Designing a nanobody against a Tylenchina LIM domain protein

The target is a LIM zinc-binding domain-containing protein from the nematode group Tylenchina, and the sequence here may be just one domain of it.

Target sequence: MNFSSGPRRKICYLCKQPIDVMAPKVEIQRQTVHKECFRCCICDEHLLPGYCAMDDGLCQIDFLFNHFGPLWFCHKHMMLGSGEKLEMLKQKMRNAGVNIA

Starting nanobody: QVQLQESGGGLVQAGGSLRLSCTYSGQTSNIYVSGWFRQAPGKERETVATIFSSDGVTQYADAVKGRFTISRDNAKDTVYLEMNSLKPEDTAVYYCASVSSSGDRISKPNWGQGTQVTVSS

Here is the predicted structure of the unmutated complex.
């Protein structure tokens, strides 16, 4: 790999856009994201590391990952059952005009 | 496995107070977050308050801020919900729940059986 002559901006794992050097950012699972992008996939509330969680049962569902990316949940939603979360996410996709089964 | 037992529900006049308790037993060392939830007739279950095990940080639903307080007694493996200035719209079955974590992932939540709170006008 050739190195650039100047500092490289990190790419937000969630929105896939460069993160300005001075922009607020968060490290999650060895990936960097804009602080503004780190939101609950159900309610869009801003997340903080240590006060959010992924769901073990939903991590393998491809159509969710393809639409939302990594599935992080806030304190209000993290403790719901995986089935409840799934139905809320499906409804959010339908409300956005995404055709799902 | 974690078992949860709620207590402290009942009938109270509007403006009154109740204190709910949730006692945990079993494998409690990995609990990441505990919380209180409620479900009124014909409505979906909603989060009331949560408390994180590591640092005791609390979060509340907007409808209960300033009136309800969640707290934890680690020595007793008990989480409390102190409910003040109760309103008829607080009438619901209240559930406690906990989730354990491994890294950033959580398992299926453990739920209590629920305790009825009825606030009369």
């Amino acid at each position: 790999m050739n190195f650039s002559s100047g500092p490289r901006r990190k790419i937000c794992y969630l929105c896939k856009q460069p993160i300005d050097v001075m922009a607020p950012k968060v490290e999650i699972q060895r990936q960097t994201v804009h602080k503004e992008c780190f939101r609950c996939c159900i309610c869009d509330e801003h997340l903080l590391p240590g006060y959010c969680a992924m769901d073990d049962g939903l991590c393998q569902i491809d159509f969710l990952f393809n639409h939302f990316g990594p599935l992080w949940f806030c304190h209000k939603h993290m403790m719901l059952g995986s089935g409840e979360k799934l139905e809320m996410l499906k409804q959010k996709m339908r409300n956005a005009g995404v055709n799902i089964a | 496995q974690v078992q949860l037992q709620e207590s402290g529900g009942g009938l109270v006049q509007a403006g009154g107070s109740l204190r709910l308790s949730c006692t945990y037993s079993g494998q409690t060392s990995n609990i990441y977050v505990s919380g209180w939830f409620r479900q009124a007739p014909g409505k979906e279950r909603e989060t009331v308050a949560t408390i994180f095990s590591s640092d005791g940080v609390t979060q509340y639903a907007d409808a209960v801020k300033g009136r309800f307080t969640i707290s934890r007694d680690n020595a007793k493996d008990t989480v409390y919900l102190e409910m003040n200035s109760l309103k008829p719209e607080d009438t619901a079955v209240y559930y406690c729940a906990s989730v354990s974590s491994s890294g950033d992932r959580i398992s299926k939540p453990n739920w209590g059986q629920g305790t009825q709170v009825t606030v009369s006008s």

The target site of interest combines loop residues (Q29, L48, G50 to D55, C59, W72, H75, L80 and G81) with helical ones (D56, K76, M78, M79 and K85). Numbering runs sequentially along each chain and follows no antibody scheme. All structures and outcomes here are computed predictions, untested by experiment.

Each variant makes substitutions in the baseline, the best binder so far. At first this is the starting nanobody, which has no reliable placement on the target, so its residues have no assignable contacts.

1. Does binding get better or worse with D55Y, which trades an acid for an aromatic ring in the binder's CDR2 loop? Prediction: Worse, most likely. The variant has no reliable placement either, and the baseline stays.

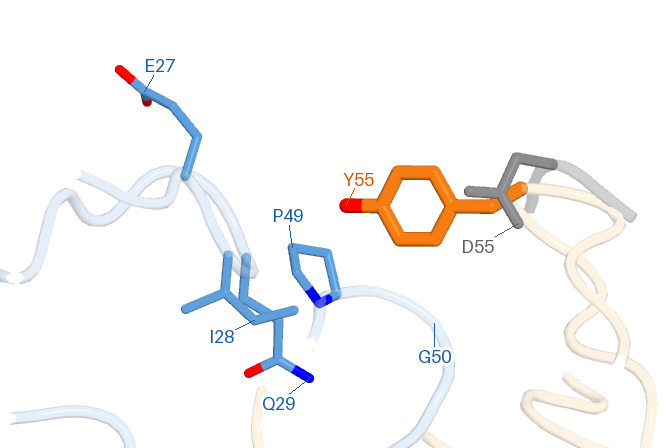
D55Y near target E27, Q29 and P49, with the old binder laid onto the new pose, the old side chain gray, the new one orange and target residues blue. The close-ups each come from a single predicted structure, whose polar contacts are dashed; the text goes by what most predictions agree on, which may be fewer bonds.

2. With Y32N removing a ring from CDR1 and I106F adding one to CDR3, does the variant bind more tightly than the baseline? Prediction: No; binding is expected to be weaker. Its position is uncertain, and the two effects cannot be separated.

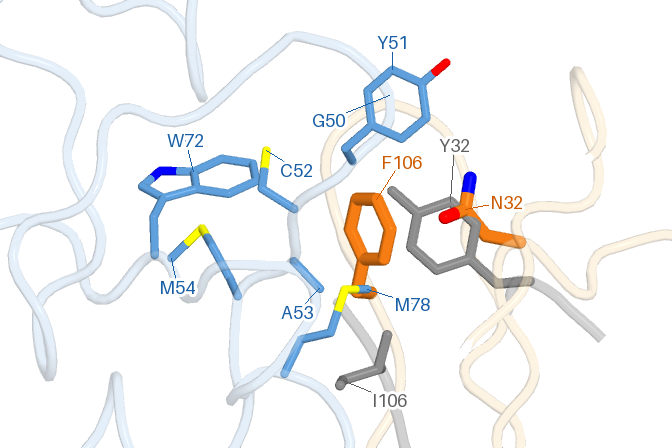
Y32N and I106F with target G50 to M54, W72 and M78.

3. Does D55N, which removes a CDR2 charge while keeping a similar shape, give better affinity? Prediction: No, poorer computed affinity. There are no dependable contacts to explain why.

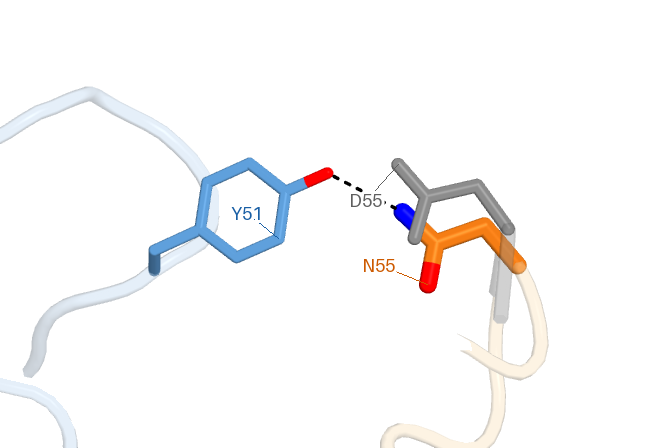
D55N beside target Y51.

4. Is A97Q, a longer, polar side chain at the base of CDR3, an upgrade? Prediction: No, a downgrade. The binder still finds no definite place on the target.

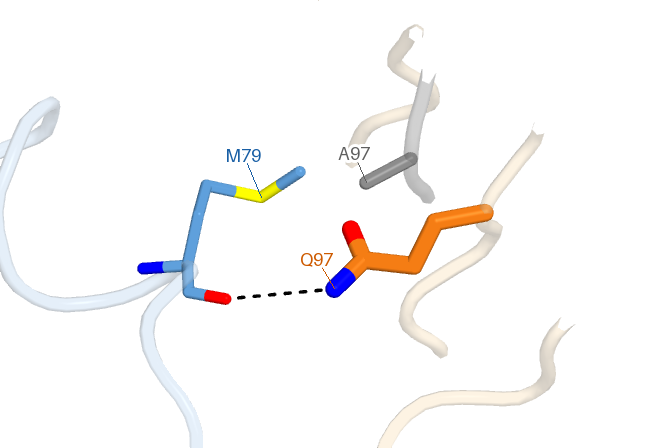
A97Q beside target M79.

5. Is binding better or worse when F52K and V57R replace two hydrophobic CDR2 residues with positive ones? Prediction: Probably worse. No clear interface emerges, and neither substitution can be singled out.

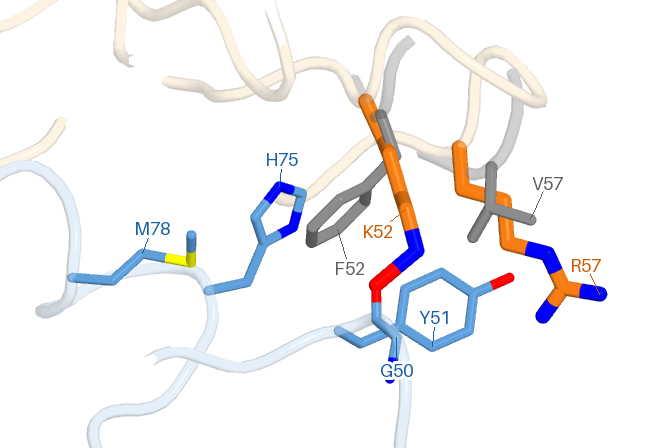
F52K and V57R with target G50, Y51, H75 and M78.

6. Do D104Y and I106K, which take an acid out of CDR3 and add a ring and a positive charge, tighten binding? Prediction: No; modelled binding is weaker. How the two proteins meet remains unresolved.

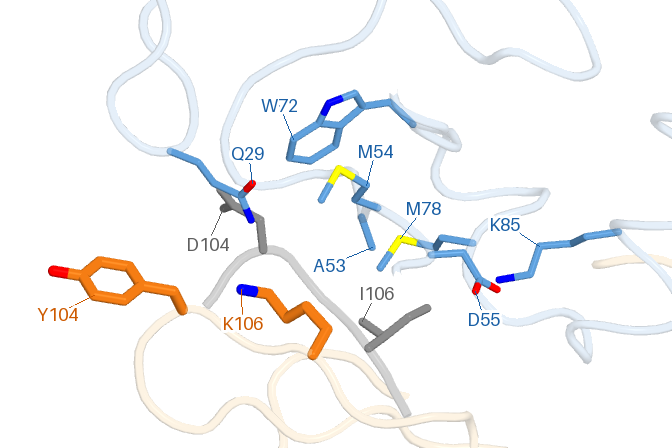
D104Y and I106K among target residues including Q29, M54, W72 and M78.

7. Does affinity improve with G35L, which adds a hydrophobic side chain at the end of CDR1? Prediction: No, affinity is expected to fall. Leucine may crowd the nanobody's own fold, though no trustworthy complex is available to judge from.

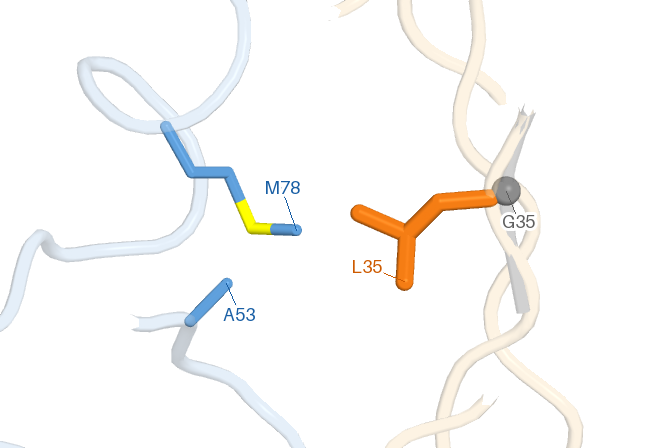
G35L near target A53 and M78, with the old binder laid onto the new pose.

8. Is F52M, which exchanges a rigid CDR2 ring for a flexible hydrophobic chain, an upgrade? Prediction: No, it is a step down. With the placement still in doubt, the cause is unclear.

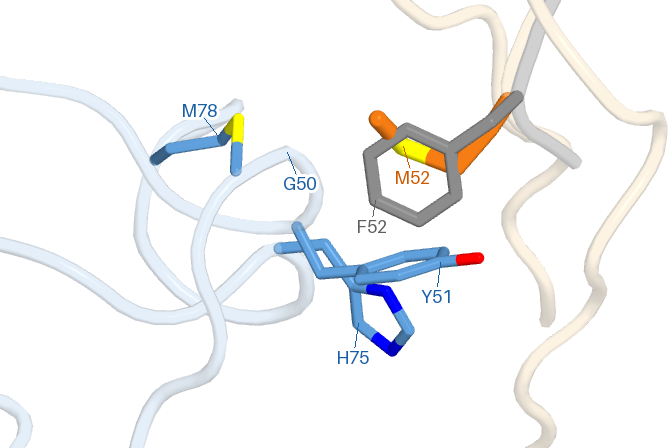
F52M with target G50, Y51, H75 and M78.

9. Does binding get better or worse when D55L replaces the CDR2 aspartate with a hydrophobic residue? Prediction: Worse, most likely, again without a settled pose. Like tyrosine and asparagine, leucine fails to improve on aspartate, and the starting nanobody remains the baseline.

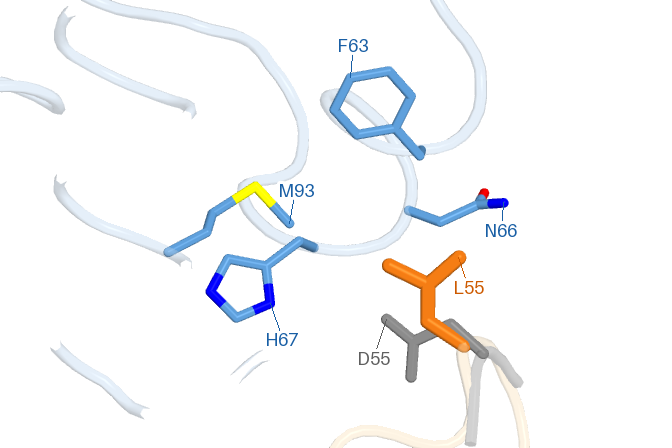
D55L near target F63, N66, H67 and M93, with the old binder laid onto the new pose.

10. Does I106V, which shortens a CDR3 side chain by one carbon, make the nanobody bind more tightly? Prediction: Yes, it is expected to bind far more tightly. The binder now has a defined position, with V106 resting against target A53 and M78 and forming backbone-to-backbone hydrogen bonds with target M54 and D56. Valine plausibly fits a space too tight for isoleucine, letting the two backbones approach and pair. This variant becomes the baseline.

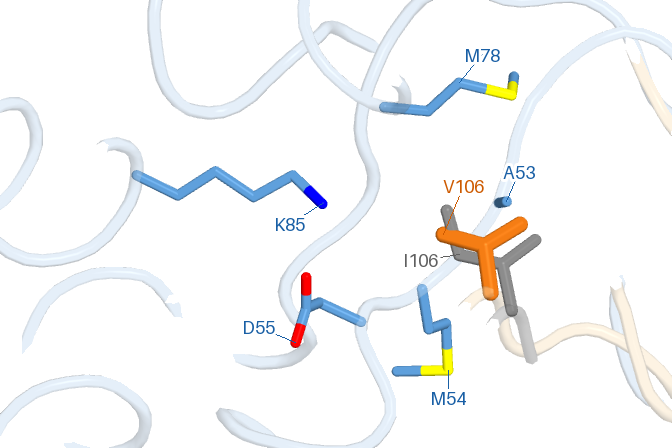
I106V with target A53, M54, D55, M78 and K85.

11. In CDR3, R105 forms a salt bridge with target D56 and touches target C59, while P109 lies against target M79, L80 and G81. Do R105I and P109R give better affinity? Prediction: No, far poorer computed affinity. The defined pose disappears. Losing the charge pair could matter, as could replacing a compact, rigid proline with a long charged chain beside hydrophobic residues. Neither substitution is kept.

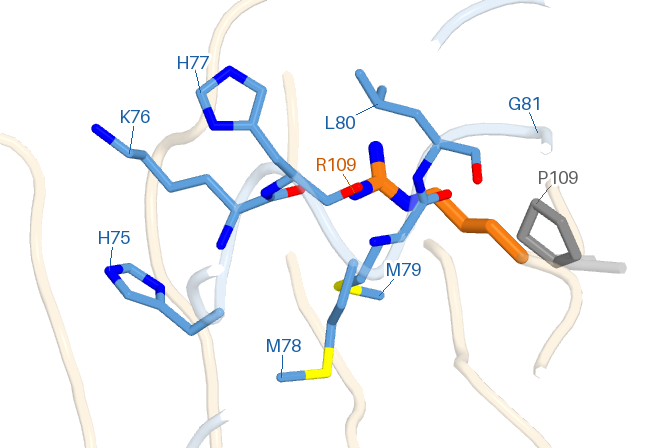
P109R near target H75 to G81, with the variant laid onto the earlier design's pose.

12. In CDR2, D55 touches and hydrogen-bonds to target Y51, and Q59 does the same with target H75. Is D55L with Q59K an upgrade? Prediction: No, a large downgrade. The binder can no longer be placed reliably. Leucine's side chain cannot hydrogen-bond, and lysine may suit the histidine less well than glutamine, so either could contribute. The baseline stands.

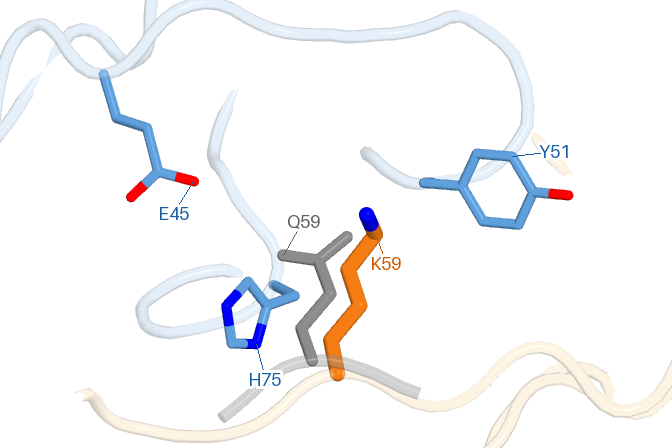
Q59K with target E45, Y51 and H75.

13. At the base of CDR3, A97 only grazes target M79. Does binding get worse or better with the A97L variant? Prediction: Much worse, most likely. Both L97 and the binder's V99 now press against target M79, so the contacts do not explain the loss. Since glutamine also fares worse here, this position may lack room for a large side chain. Alanine stays.

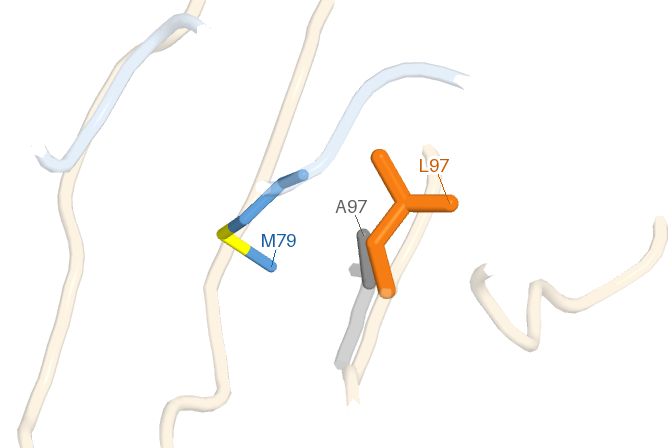
A97L beside target M79.

14. In CDR1, V33 sits against target M78 and M79. Does the V33L variant bind more tightly than the baseline? Prediction: Yes, modelled binding is tighter. Leucine keeps both methionine contacts and reaches target H75, while binder V99 gains contact with target M79. Fuller hydrophobic packing seems to outweigh two losses: a salt bridge from binder R45 to target E84 and the hydrogen bond from binder Q59 to target H75. V33L joins I106V in the baseline.

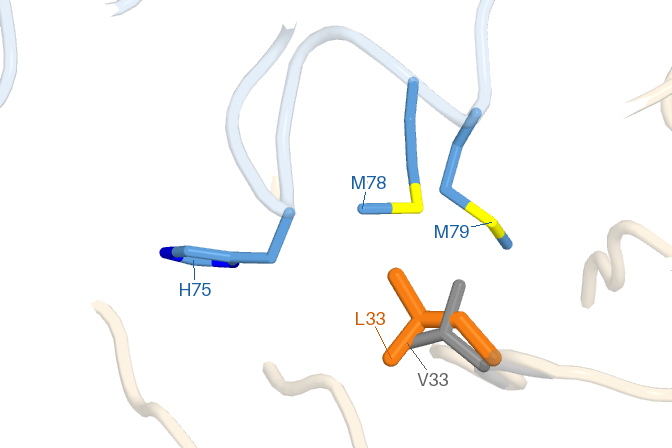
V33L with target H75, M78 and M79.

15. In CDR1, Y32 hydrogen-bonds to the target backbone at G50 and C52 and touches target M78, while L33 covers target H75, M78 and M79. Do Y32G and L33H improve affinity? Prediction: No, affinity is expected to drop sharply. G32 makes no lasting contact, and H33 retains only target M78. Binder T50 and F52 lose their contacts with target H75, and binder V99 its contact with target M78. Framework F37 gains target L80 and framework T47 bonds to the backbone of target K76, apparently too little to offset stripping the central patch. The pair is discarded.

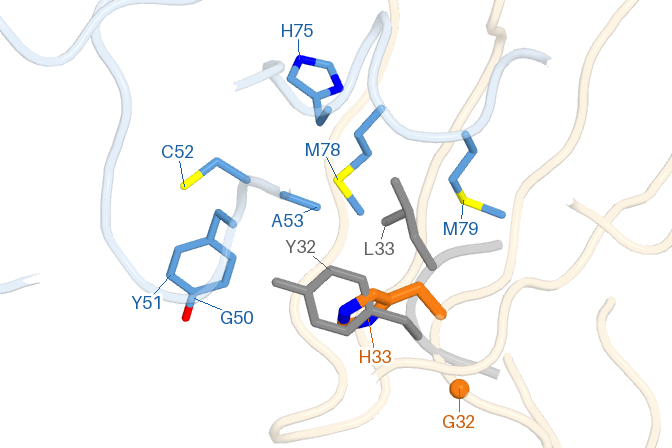
Y32G and L33H with target G50 to A53, H75, M78 and M79.

16. Binder L33 contacts target H75, M78 and M79, and binder V106 nestles against target A53 and M78 while pairing with the target backbone. Is L33V with V106D an upgrade? Prediction: No, a severe downgrade, with no dependable pose left. Variant 10 holds its pose with V33 and differs only at position 106, which points to the aspartate. Burying a charge against hydrophobic residues, close to the target's acidic D55 and D56, is probably costly. The baseline is unchanged.

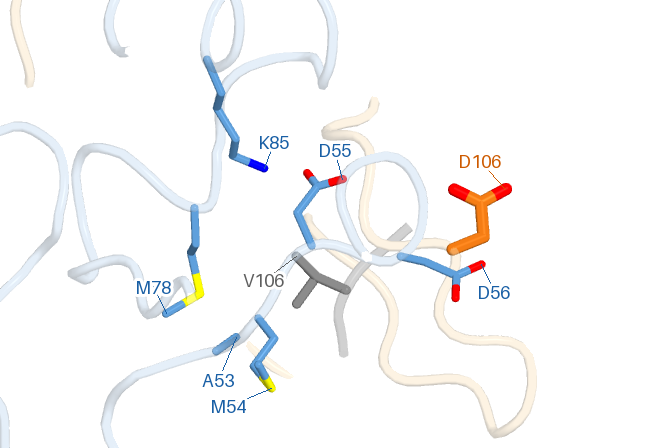
V106D near target A53 to D56, M78 and K85, with the variant laid onto the earlier design's pose.

17. In CDR2, S54 has no consistent target contact, and V57 leans on target Y51. Does binding get better or worse with S54K and V57R? Prediction: Better, most likely. K54 lies along target G50 and Y51 and hydrogen-bonds to that glycine's backbone. R57 keeps the tyrosine contact, and binder Y32 gains packing against target C52. Long side chains with charged tips may suit this loop by covering the ring while reaching polar groups. Neither substitution is tested alone, so both share the credit and enter the baseline.

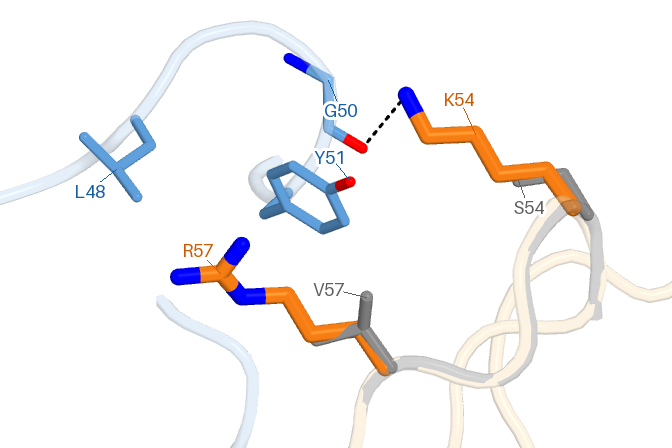
S54K and V57R with target L48, G50 and Y51.

18. Binder Y32 bonds to the backbone of target G50 and C52 and rests on target C52 and M78, while binder V106 meets target A53 and M78 alongside its backbone pairing. Do Y32R and V106T tighten binding? Prediction: No; computed binding is weaker. R32 keeps only the bond to target C52. T106 preserves the pairing and adds a hydrogen bond to the backbone of target M54, but loses valine's packing. Binder K54 also loses its bond to target G50, and binder V99 and R105 lose contact with target M78 and M54, respectively. Reduced hydrophobic cover is a likely cause, and both substitutions are dropped.

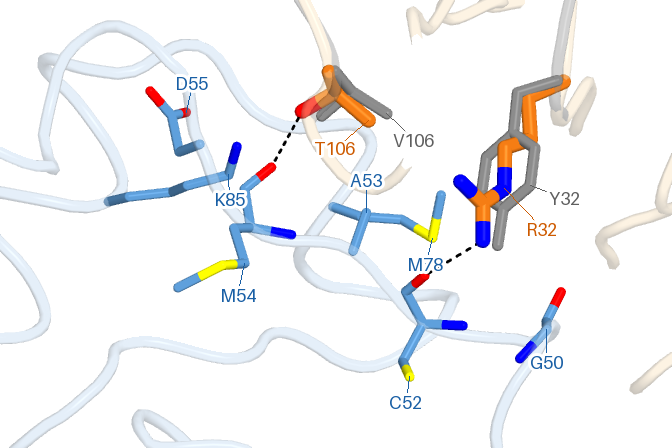
Y32R and V106T among target residues including G50, C52, A53, M54 and M78.

19. In CDR3, R105 touches target M54, D56 and C59 and forms a salt bridge with that aspartate. Does R105Y give better affinity than the baseline? Prediction: No, about equal modelled affinity. Tyrosine gives up the salt bridge and lies against target M54, D55 and D56. Its ring may compensate for the lost charge pair, which suggests that the bridge is dispensable. The baseline keeps arginine.

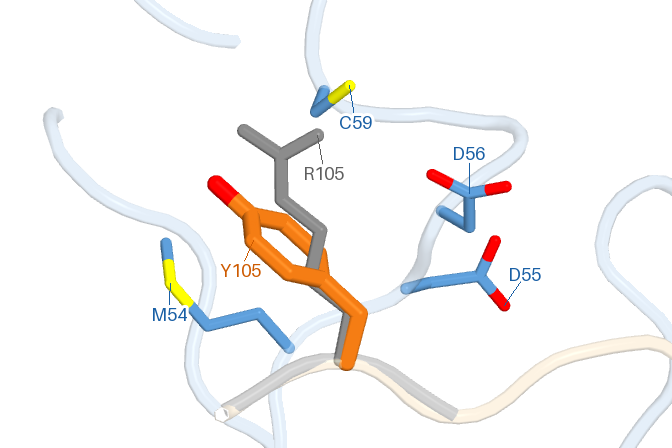
R105Y with target M54, D55, D56 and C59.

The best design overall is variant 17, carrying V33L, S54K, V57R and I106V. It is predicted to bind far better than the starting nanobody, through a confidently modelled interface.

Final sequence: QVQLQESGGGLVQAGGSLRLSCTYSGQTSNIYLSGWFRQAPGKERETVATIFSKDGRTQYADAVKGRFTISRDNAKDTVYLEMNSLKPEDTAVYYCASVSSSGDRVSKPNWGQGTQVTVSS

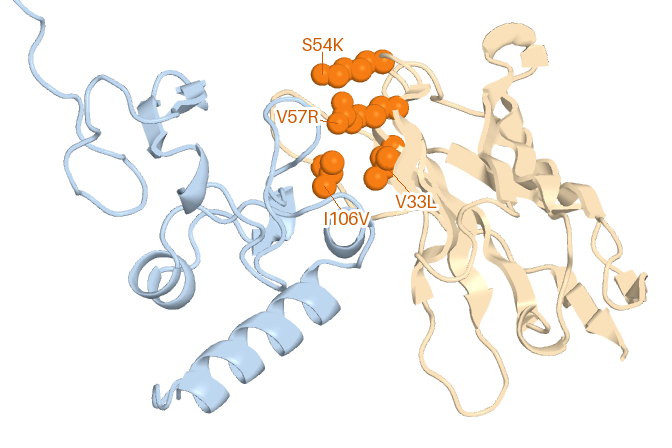
The whole final complex, with the target pale blue, the binder pale orange and side chains that differ from the start as orange spheres.

What does this target want from a binder? The predictions favor backbone pairing with target M54 and D56, supplied by binder D104 and V106, together with hydrophobic cover over target M78 and M79. Binder position 106 does best with small, nonpolar valine, and position 33 with the longer reach of leucine. Binder Y32, F37, F52, V99 and P109 complete that cover, with Y32 also bonding to the target backbone.

Around this core, the predictions favor polar CDR2 residues: K54 and R57 as a pair, along with D55, against target Y51, and T50 and Q59 against target H75. Binder position 105 accepts either arginine or tyrosine.

They disfavor extra bulk or charge at binder position 106, larger side chains at 97, replacement of binder D55, and combinations that trade the packing at 32, 33 or 106 for polar groups. An added contact or hydrogen bond is not enough in itself, and the favored changes are those that keep target M78 well covered.